Q: The target is the nitrite reductase/ring-hydroxylating ferredoxin subunit from Myroides.

Target sequence: MKKVFVFIIILFASFSCSKSGGHYTNPYLPSNPVNLTIDLNLPAYDDLRYANGSAVINMPNQGVLGVVIFNLGSDLYAAYDIACPNHKIEPCSSMTLDKRGSIYMSCHCSIHPEPLKYSLITGTSMTEGAEYQMKPYPVTKRGNIISVNY

Starting binder: QNQQQQQRLQQLMEAIRMFLKQVRRQMQQQGQQQQGQRQRQQEQQFRRAFRFLRRFLRQNEDNLNQENLQEGRQLQRELQRFYRRYFRF

Structure prediction before any mutation:
């Protein structure tokens, strides 16, 4: 309602303070910074030019274990940490795409009776009962440059 | 009909339905009131999923059979009702 929106405008001082997407909480995943710039013209990122395409950036100095960037289509992008969000970080916690062009990323840690699969469209586990979703990062696109900054 | 686009729609709808299940479960865990941080994160994810479904249906109208198109539009209406109830207050 417009009157409720006016009250929220009075509180906008808190909105202008920081980057969007900073409201994920997870006891397993620390709040590590991400600063990535991706040029879609580079061959390594060609899949990101197409809907359902992704790029997996396995860099331990970017977020928790690295970042997956996913093309939602219609010039929309999502970015997530590749660390499985539902248990303590282990060497197996770095998730992998189910296959090239998949919309799914899975954790293969033996703590799961079967691989714990997440949809990159929403970051949500496809198995009921998983408590945490994938850790999301803000992503923007300007021309052929995708920026992920957290 | 395009089998690839029918499959993409089914995968998209499945992901959206699982997301809604998770939001409902977390709302029950939080009791009567879900607090700011988790709700804002869920709203952001919801808006992204809704915009993607709407655009997918519009762009692929000619590539989808009527049954799948109708199912997608029904989910779209369901998402609109859910958004008003859960996120707009």
């Amino acid at each position: 309602m417009k009157k409720v929106f006016v009250f929220i405008i009075i509180l906008f001082a808190s909105f202008s303070c920081s980057k969007s997407g900073g409201h994920y909480t997870n006891p397993y995943l620390p709040s590590n910074p991400v600063n990535l710039t991706i040029d879609l013209n580079l061959p390594a990122y060609d899949d990101l030019r197409y809907a359902n395409g992704s790029a997996v950036i396995n860099m331990p100095n970017q977020g928790v274990l690295g970042v997956v960037i996913f093309n939602l289509g219609s010039d929309l992008y999502a970015a997530y940490d590749i660390a499985c969000p539902n248990h303590k970080i282990e060497p197996c916690s770095s998730m992998t795409l189910d296959k090239r062009g998949s919309i799914y990323m899975s954790c293969h840690c033996s703590i799961h009776p079967e691989p714990l699969k997440y949809s990159l469209i929403t970051g949500t586990s496809m198995t009921e009962g998983a408590e945490y979703q994938m850790k999301p990062y803000p992503v923007t696109k300007r021309g052929n440059i995708i920026s992920v900054n957290y | 009909q395009n089998q690839q686009q029918q499959q993409r729609l089914q995968q998209l709808m499945e992901a959206i339905r699982m997301f809604l299940k998770q939001v409902r479960r977390q709302m029950q865990q939080q009791g009567q009131q879900q607090q700011g941080q988790r709700q804002r994160q869920q709203e952001q994810q919801f808006r992204r999923a809704f915009r993607f479904l709407r655009r997918f249906l519009r762009q692929n109208e000619d590539n989808l059979n009527q049954e799948n198109l109708q199912e997608g539009r029904q989910l779209q209406r369901e998402l609109q009702r859910f958004y008003r109830r859960y996120f707009r207050f």

A: Every structure and binding outcome here is computed, with no experimental measurement behind it.

Q: Give me a call on the binder substitutions M18→E/Q45→N: keep, cut, or indifferent?

A: Cut; predicted binding worsens greatly. In the starting binder, M18 on helix 1 lies against the target's M126, T127 and E128, while Q45 on helix 2 hydrogen-bonds to the backbone of target T122. The candidate cannot be placed reliably, so its contacts are unknown and neither substitution can be singled out.

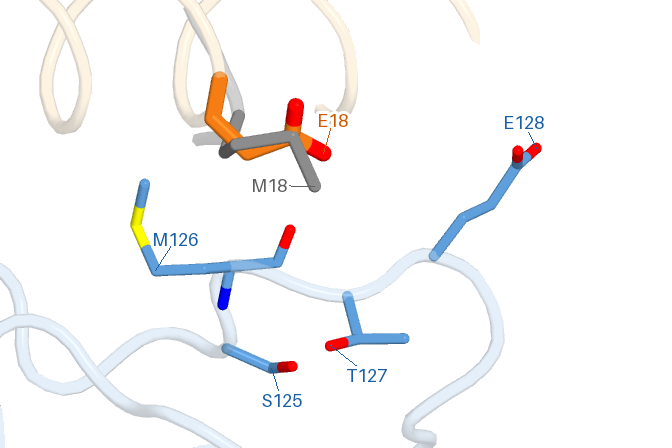
M18→E near target M126, T127 and E128, with the old side chain gray, the new one orange and target residues blue. These views use one predicted model apiece and draw its polar contacts as dashes; only those that persist from model to model count as bonds in the text.

Q: With Q11→E/R51→V, is binding tightened or loosened?

A: Much tightened, by the look of the prediction, and this becomes the running best. The binder shifts, and position 11 on helix 1 trades contact with target I103 for packing and a backbone hydrogen bond with target Y104. On helix 2, R51 has no stable partner, whereas V51 meets target L76, a plausible hydrophobic match. Binder A15 and F52 also gain target M126 and F70, respectively. The credit belongs to the pair.

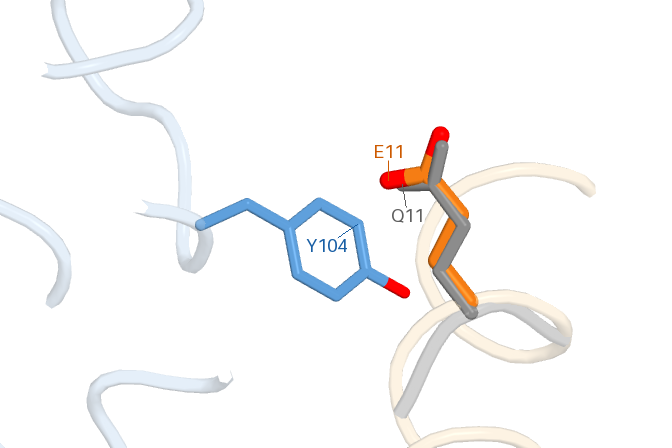
Q11→E beside target Y104, with the old binder overlaid on the new pose.

Q: Is E11→R/R40→Y predicted to improve on the running best?

A: No, it is a long step backward. R11 retains the backbone hydrogen bond to target Y104 but loses the packing, and reverses the charge. On helix 2, R40 only grazes the target's S20 and G22, while Y40 rests on G22. Either the charge reversal or the bulky ring could be responsible.

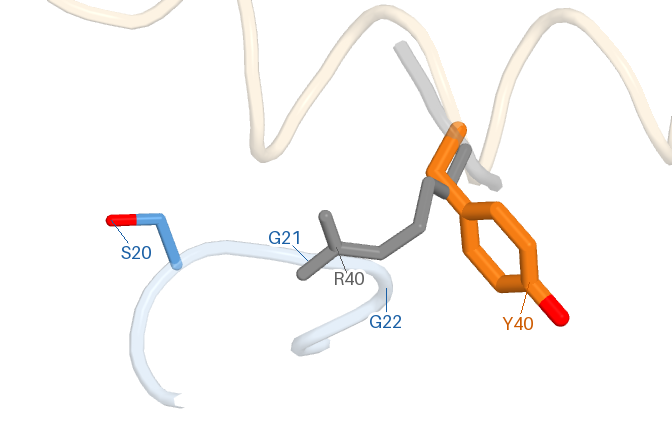
R40→Y beside target S20, G21 and G22.

Q: Does E11→I/Q22→M gain or lose affinity?

A: It loses a great deal of predicted affinity. I11 preserves both interactions with target Y104. On helix 1, Q22 brushes the target's T124, S125 and Q133; M22 packs against Q133, and binder Q45 loses its hydrogen bond to that residue. Methionine may disrupt a polar patch, though removing the acid at 11 could also matter.

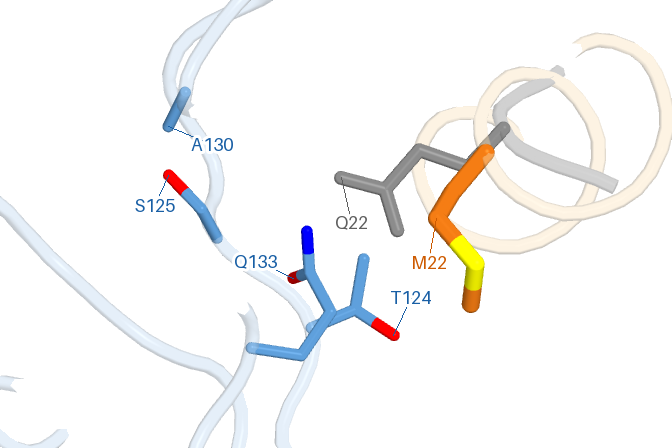
Q22→M among target T124, S125, A130 and Q133.

Q: After M18→E/R55→T, does the binder attach better than before?

A: Yes, it is predicted to attach better, giving a new running best. E18 keeps methionine's contact with target M126 but lets go of target E128. On helix 2, R55 touches target G73 and hydrogen-bonds to the backbone of target L72; the shorter T55 bonds to target S74 instead. Binder F52 gains target I103, perhaps because the helix seats differently. M18→E also appears in the first candidate, so its effect seems to depend on the accompanying residues.

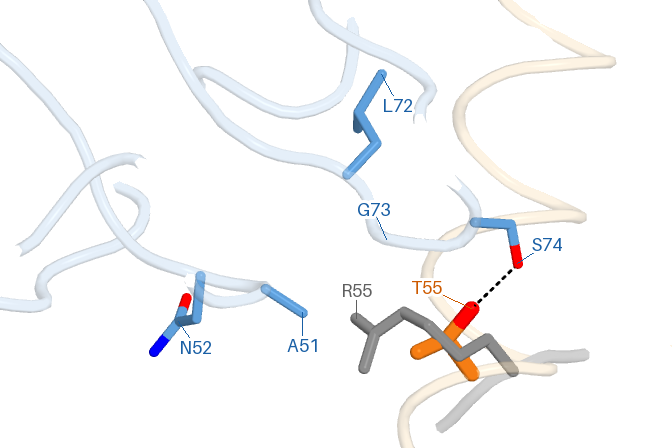
R55→T near target L72, G73 and S74.

Q: Where does R54→D/F89→W stand relative to the running best?

A: Level with it in predicted binding, so it is not carried forward. R54 on helix 2 only skims target S74, and D54 has no lasting contact. Neither aromatic residue at the binder's tail, position 89, engages the target steadily, which probably explains the indifference.

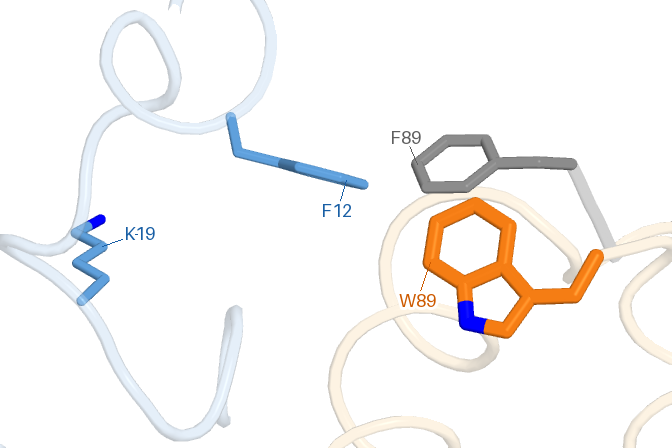
F89→W with target F12 and K19.

Q: What is the call on E43→D/R54→N: keep, cut, or indifferent?

A: Indifferent; predicted binding is flat, and the running best stands. Neither acid at 43 on helix 2 holds the target, and N54 gives up only a faint touch on target S74. Binder V51 adds target L72 without evident benefit. Position 54 seems to tolerate positive, negative and neutral side chains.

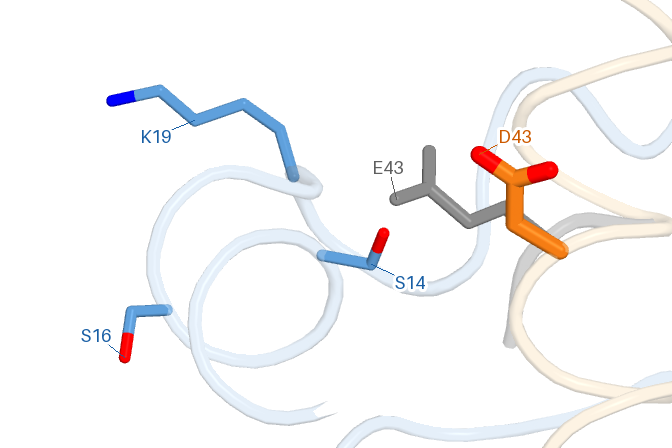
E43→D with target S14, S16 and K19.

Q: Does F50→M/V51→R tighten or loosen binding?

A: It loosens it sharply in the prediction. Position 50 on helix 2 has no regular partner either way. R51 still reaches target L76, but binder R48 loses target A78 and binder F52 loses target I103. Together with the earlier gain involving valine, this suggests that a compact hydrophobe suits 51 better than a long, charged chain, although neither comparison isolates it.

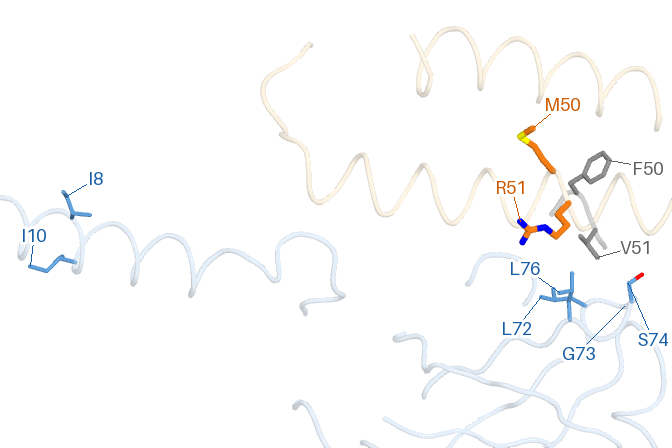
V51→R and F50→M with target I8, I10, L72, S74 and L76.

Q: Is F19→W/Q45→I expected to be an improvement?

A: No, a major step backward. In the running best, F19 on helix 1 and Q45 both lie against target T122, and Q45 hydrogen-bonds to its backbone and to target Q133. The candidate has no trustworthy pose. Tryptophan might crowd this spot, and isoleucine's side chain cannot form those bonds.

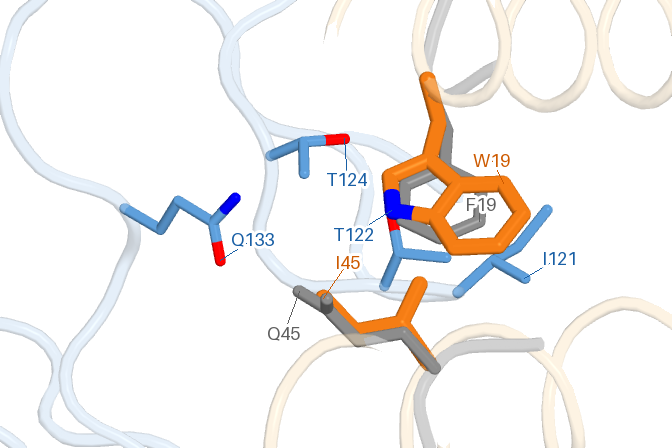
Q45→I and F19→W near target I121, T122, T124 and Q133, with the variant overlaid on the earlier pose.

Q: Explain whether Q45→L/F50→Y gains or loses affinity.

A: Predicted affinity falls steeply. L45 still touches target T122, but both of glutamine's hydrogen bonds disappear, while Y50, like F50, finds no steady partner. Binder V51 and F52 lose target L76 and I103, respectively, and new hydrogen bonds from binder E14 and R48 evidently do not compensate. Position 45 probably needs a polar side chain.

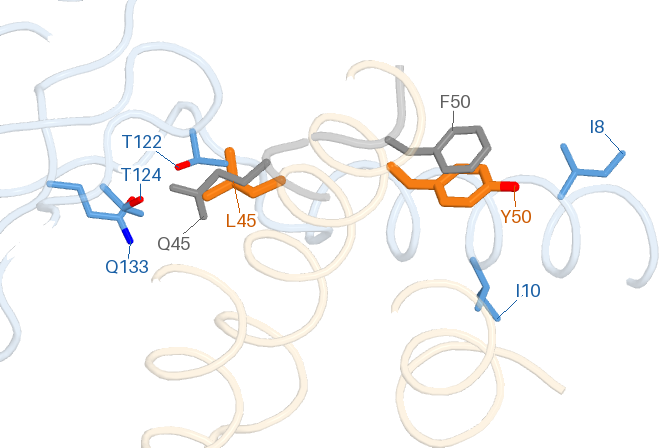
Q45→L and F50→Y with target I8, I10, T122, T124 and Q133.

Q: Does the binder attach better after R47→I/Q59→N?

A: No, it is predicted to attach less well. Both sit on helix 2. R47 has no stable contact here, and I47 just grazes target F15; shortening Q59 removes a light touch on target A51. Such marginal contacts do not explain the decline.

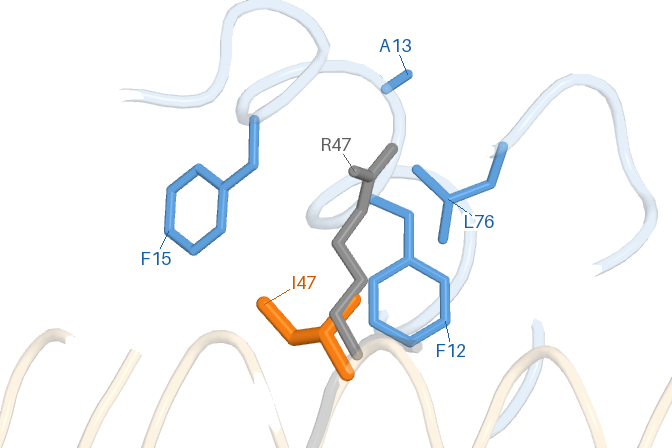
R47→I with target F12, A13, F15 and L76.

Q: Where does L12→I/R25→K stand against the running best?

A: Ahead in predicted binding, and it becomes the running best. On helix 1, I12 brushes the target's I103 and I121 much as L12 does. K25 gives up arginine's salt bridge to target E128, and binder T55 loses its bond to target S74. The contacts offer no explanation for this gain.

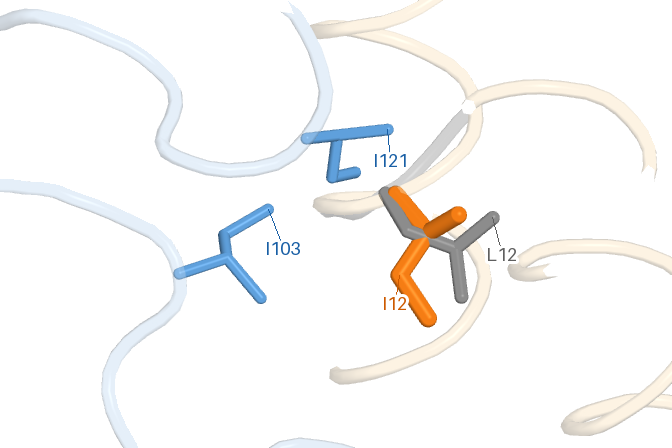
L12→I beside target I103 and I121.

Q: Keep, cut, or indifferent for Q37→E/R38→Q?

A: Indifferent; computed binding is flat, so neither is adopted. On helix 2, Q37 skims the target loop at S20, G21 and G22, and E37 settles more closely on those glycines. Position 38 stays unengaged. Closer contact with this probably flexible loop seems to buy little.

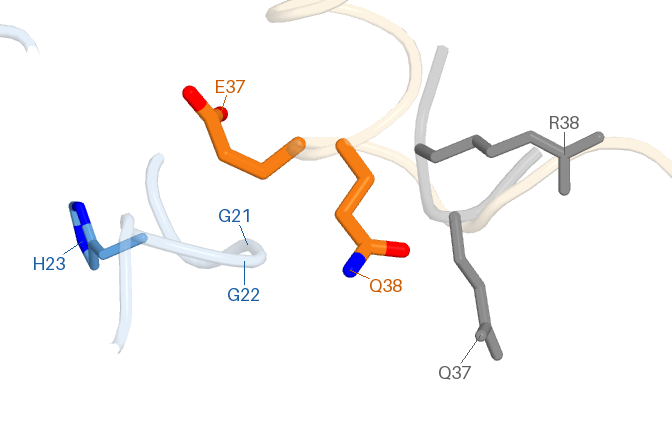
Q37→E and R38→Q near target G21, G22 and H23, with the old binder overlaid on the new pose.

Q: With Q41→M/Q44→K, is binding tightened or loosened?

A: Seemingly neither in the prediction, leaving the running best unchanged. On helix 2, Q41 lightly touches the target's Y24, Q133 and P136, while M41 packs against Y24. Position 44 goes from no stable contact to grazing target G22. Methionine suits an aromatic neighbour, but this patch appears peripheral.

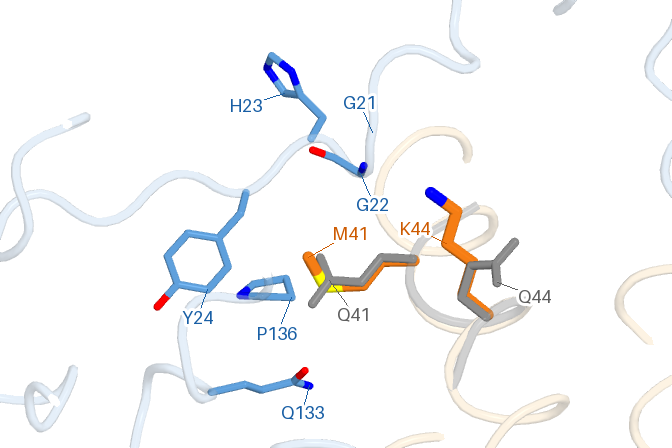
Q41→M and Q44→K near target G22, Y24, Q133 and P136, with the old binder overlaid on the new pose.

Q: Would A15→G/K21→I be a predicted improvement on the running best?

A: No, a large step backward. On helix 1, A15 sits against target M126, whereas G15 only brushes M126 and Y104. I21 forfeits lysine's salt bridge to target E128. On the other helix, binder R47 and F52 lose target L76 and I103, respectively. Lost packing, lost charge pairing and glycine's tendency to weaken helices could all contribute.

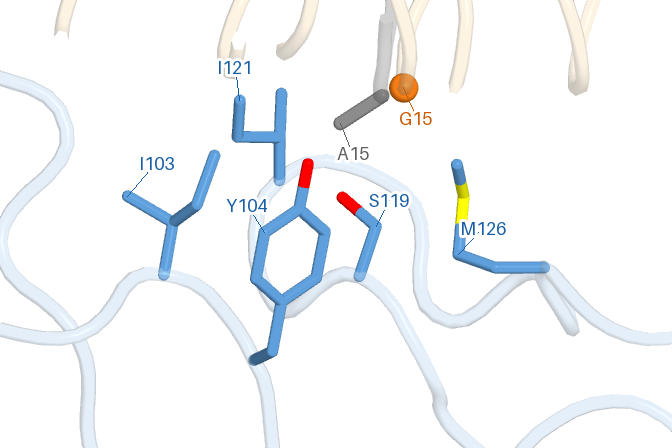
A15→G near target I103, Y104, I121 and M126.

Q: Does R8→N/Q45→N gain or lose affinity?

A: Neither; predicted affinity is conserved, and the running best stays. N8 on helix 1 drops arginine's faint contacts with target N52 and G101. N45 loses target T122 but retains the hydrogen bond to target Q133. Unlike isoleucine or leucine, asparagine keeps an amide, which may suffice in this background despite the first candidate's poor showing.

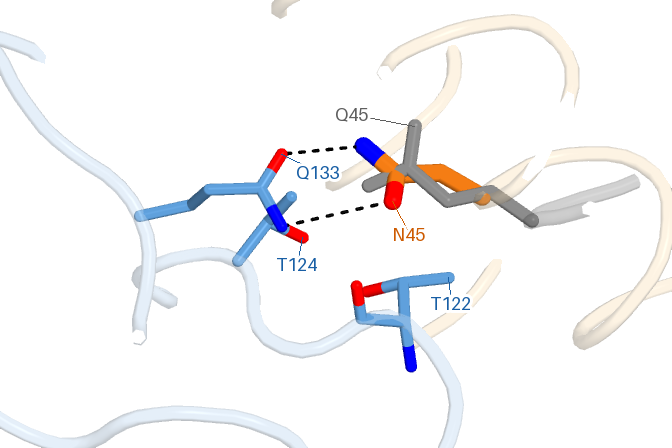
Q45→N near target T122, T124 and Q133.

Q: After R8→N/K25→R, does the binder attach better?

A: No, it is modelled to attach about as before, so both are set aside. N8 again sheds only slight contacts. Where K25 has no partner, R25 restores packing and a salt bridge with target E128, without apparent reward. This hints that L12→I drives the earlier gain, although R8→N clouds the comparison.

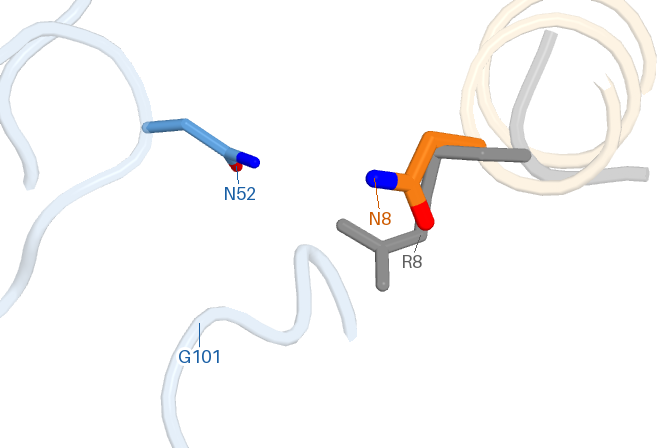
R8→N near target N52 and G101.

Q: Where does Q37→N/R47→H stand in binding the target?

A: Level with the running best, which the prediction leaves in place. N37 moves from the edge of target S20, G21 and G22 onto target H23. R47 lies against target L76 in the running best, and H47 hardly reaches it. That arginine contact appears dispensable.

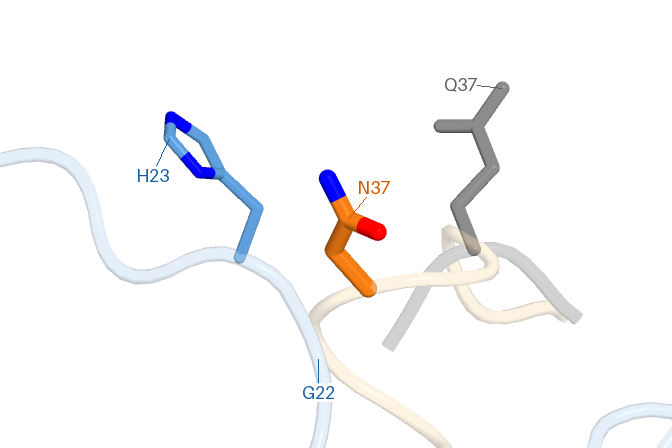
Q37→N beside target G22 and H23, with the old binder overlaid on the new pose.

Q: Give me a call on Q45→N/R48→Q: keep, cut, or indifferent?

A: Indifferent; predicted binding is flat, and neither is kept. N45 preserves packing on target T122 and the bond to target Q133, but not the backbone bond. On helix 2, Q48 keeps arginine's contact with target L72 and exchanges target A78 for hydrogen bonds to the target's Y80 and I121 backbone. Binder F52 loses target I103, so that loss alone need not signal a decline.

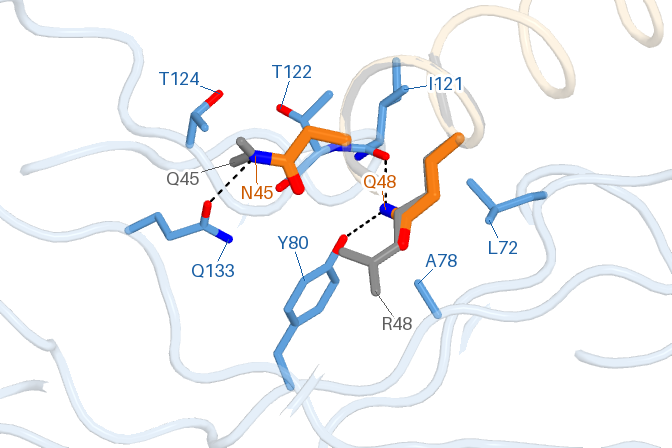
R48→Q and Q45→N near target L72, A78, Y80, I121, T122 and Q133, with the old binder overlaid on the new pose.

Q: Which design is best overall?

A: The one carrying Q11→E/L12→I/M18→E/R25→K/R51→V/R55→T. Its interface is confidently modelled, and its predicted binding is far better than the starting binder's.

Final sequence: QNQQQQQRLQEIMEAIREFLKQVRKQMQQQGQQQQGQRQRQQEQQFRRAFVFLRTFLRQNEDNLNQENLQEGRQLQRELQRFYRRYFRF

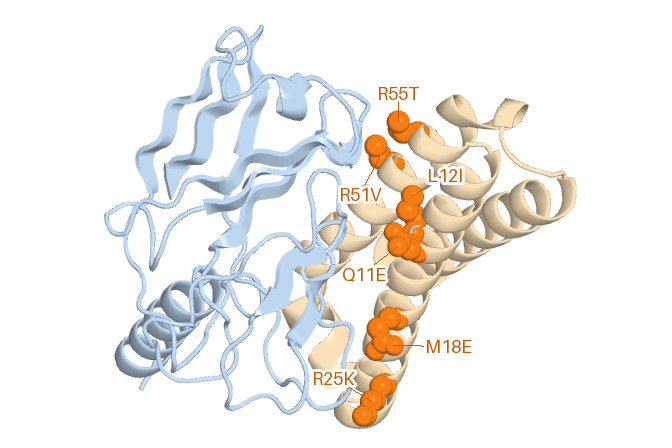
The final complex, with the target pale blue, the binder pale orange and side chains that differ from the start as orange spheres.

Q: What does this target want from a binder?

A: The predictions favor two helices combining hydrophobic packing with particular polar contacts, though paired substitutions make individual preferences inferences. On helix 2, aromatic F52, never varied, lies among the target's N52, F70, L72, I103 and I121. Beside it, compact V51 covers target L76, and arginine or glutamine at 48 rests on target L72. Position 45 favors an amide that can bond to target Q133.

On helix 1, the favored arrangement has E11 at target Y104, small A15 flanked by E14 and E18 on target M126, F19 on target T122, polar Q22 at the backbone of target S125, and positive K21 paired with target E128. I12 and T55 each arrive with a predicted gain, for less clear reasons.

The predictions argue against aliphatic residues at 45 and arginine at 51, and more tentatively against replacing E11, A15, F19, K21 or Q22. Extra contacts with the target's loop from S20 to Y24 bring no predicted benefit.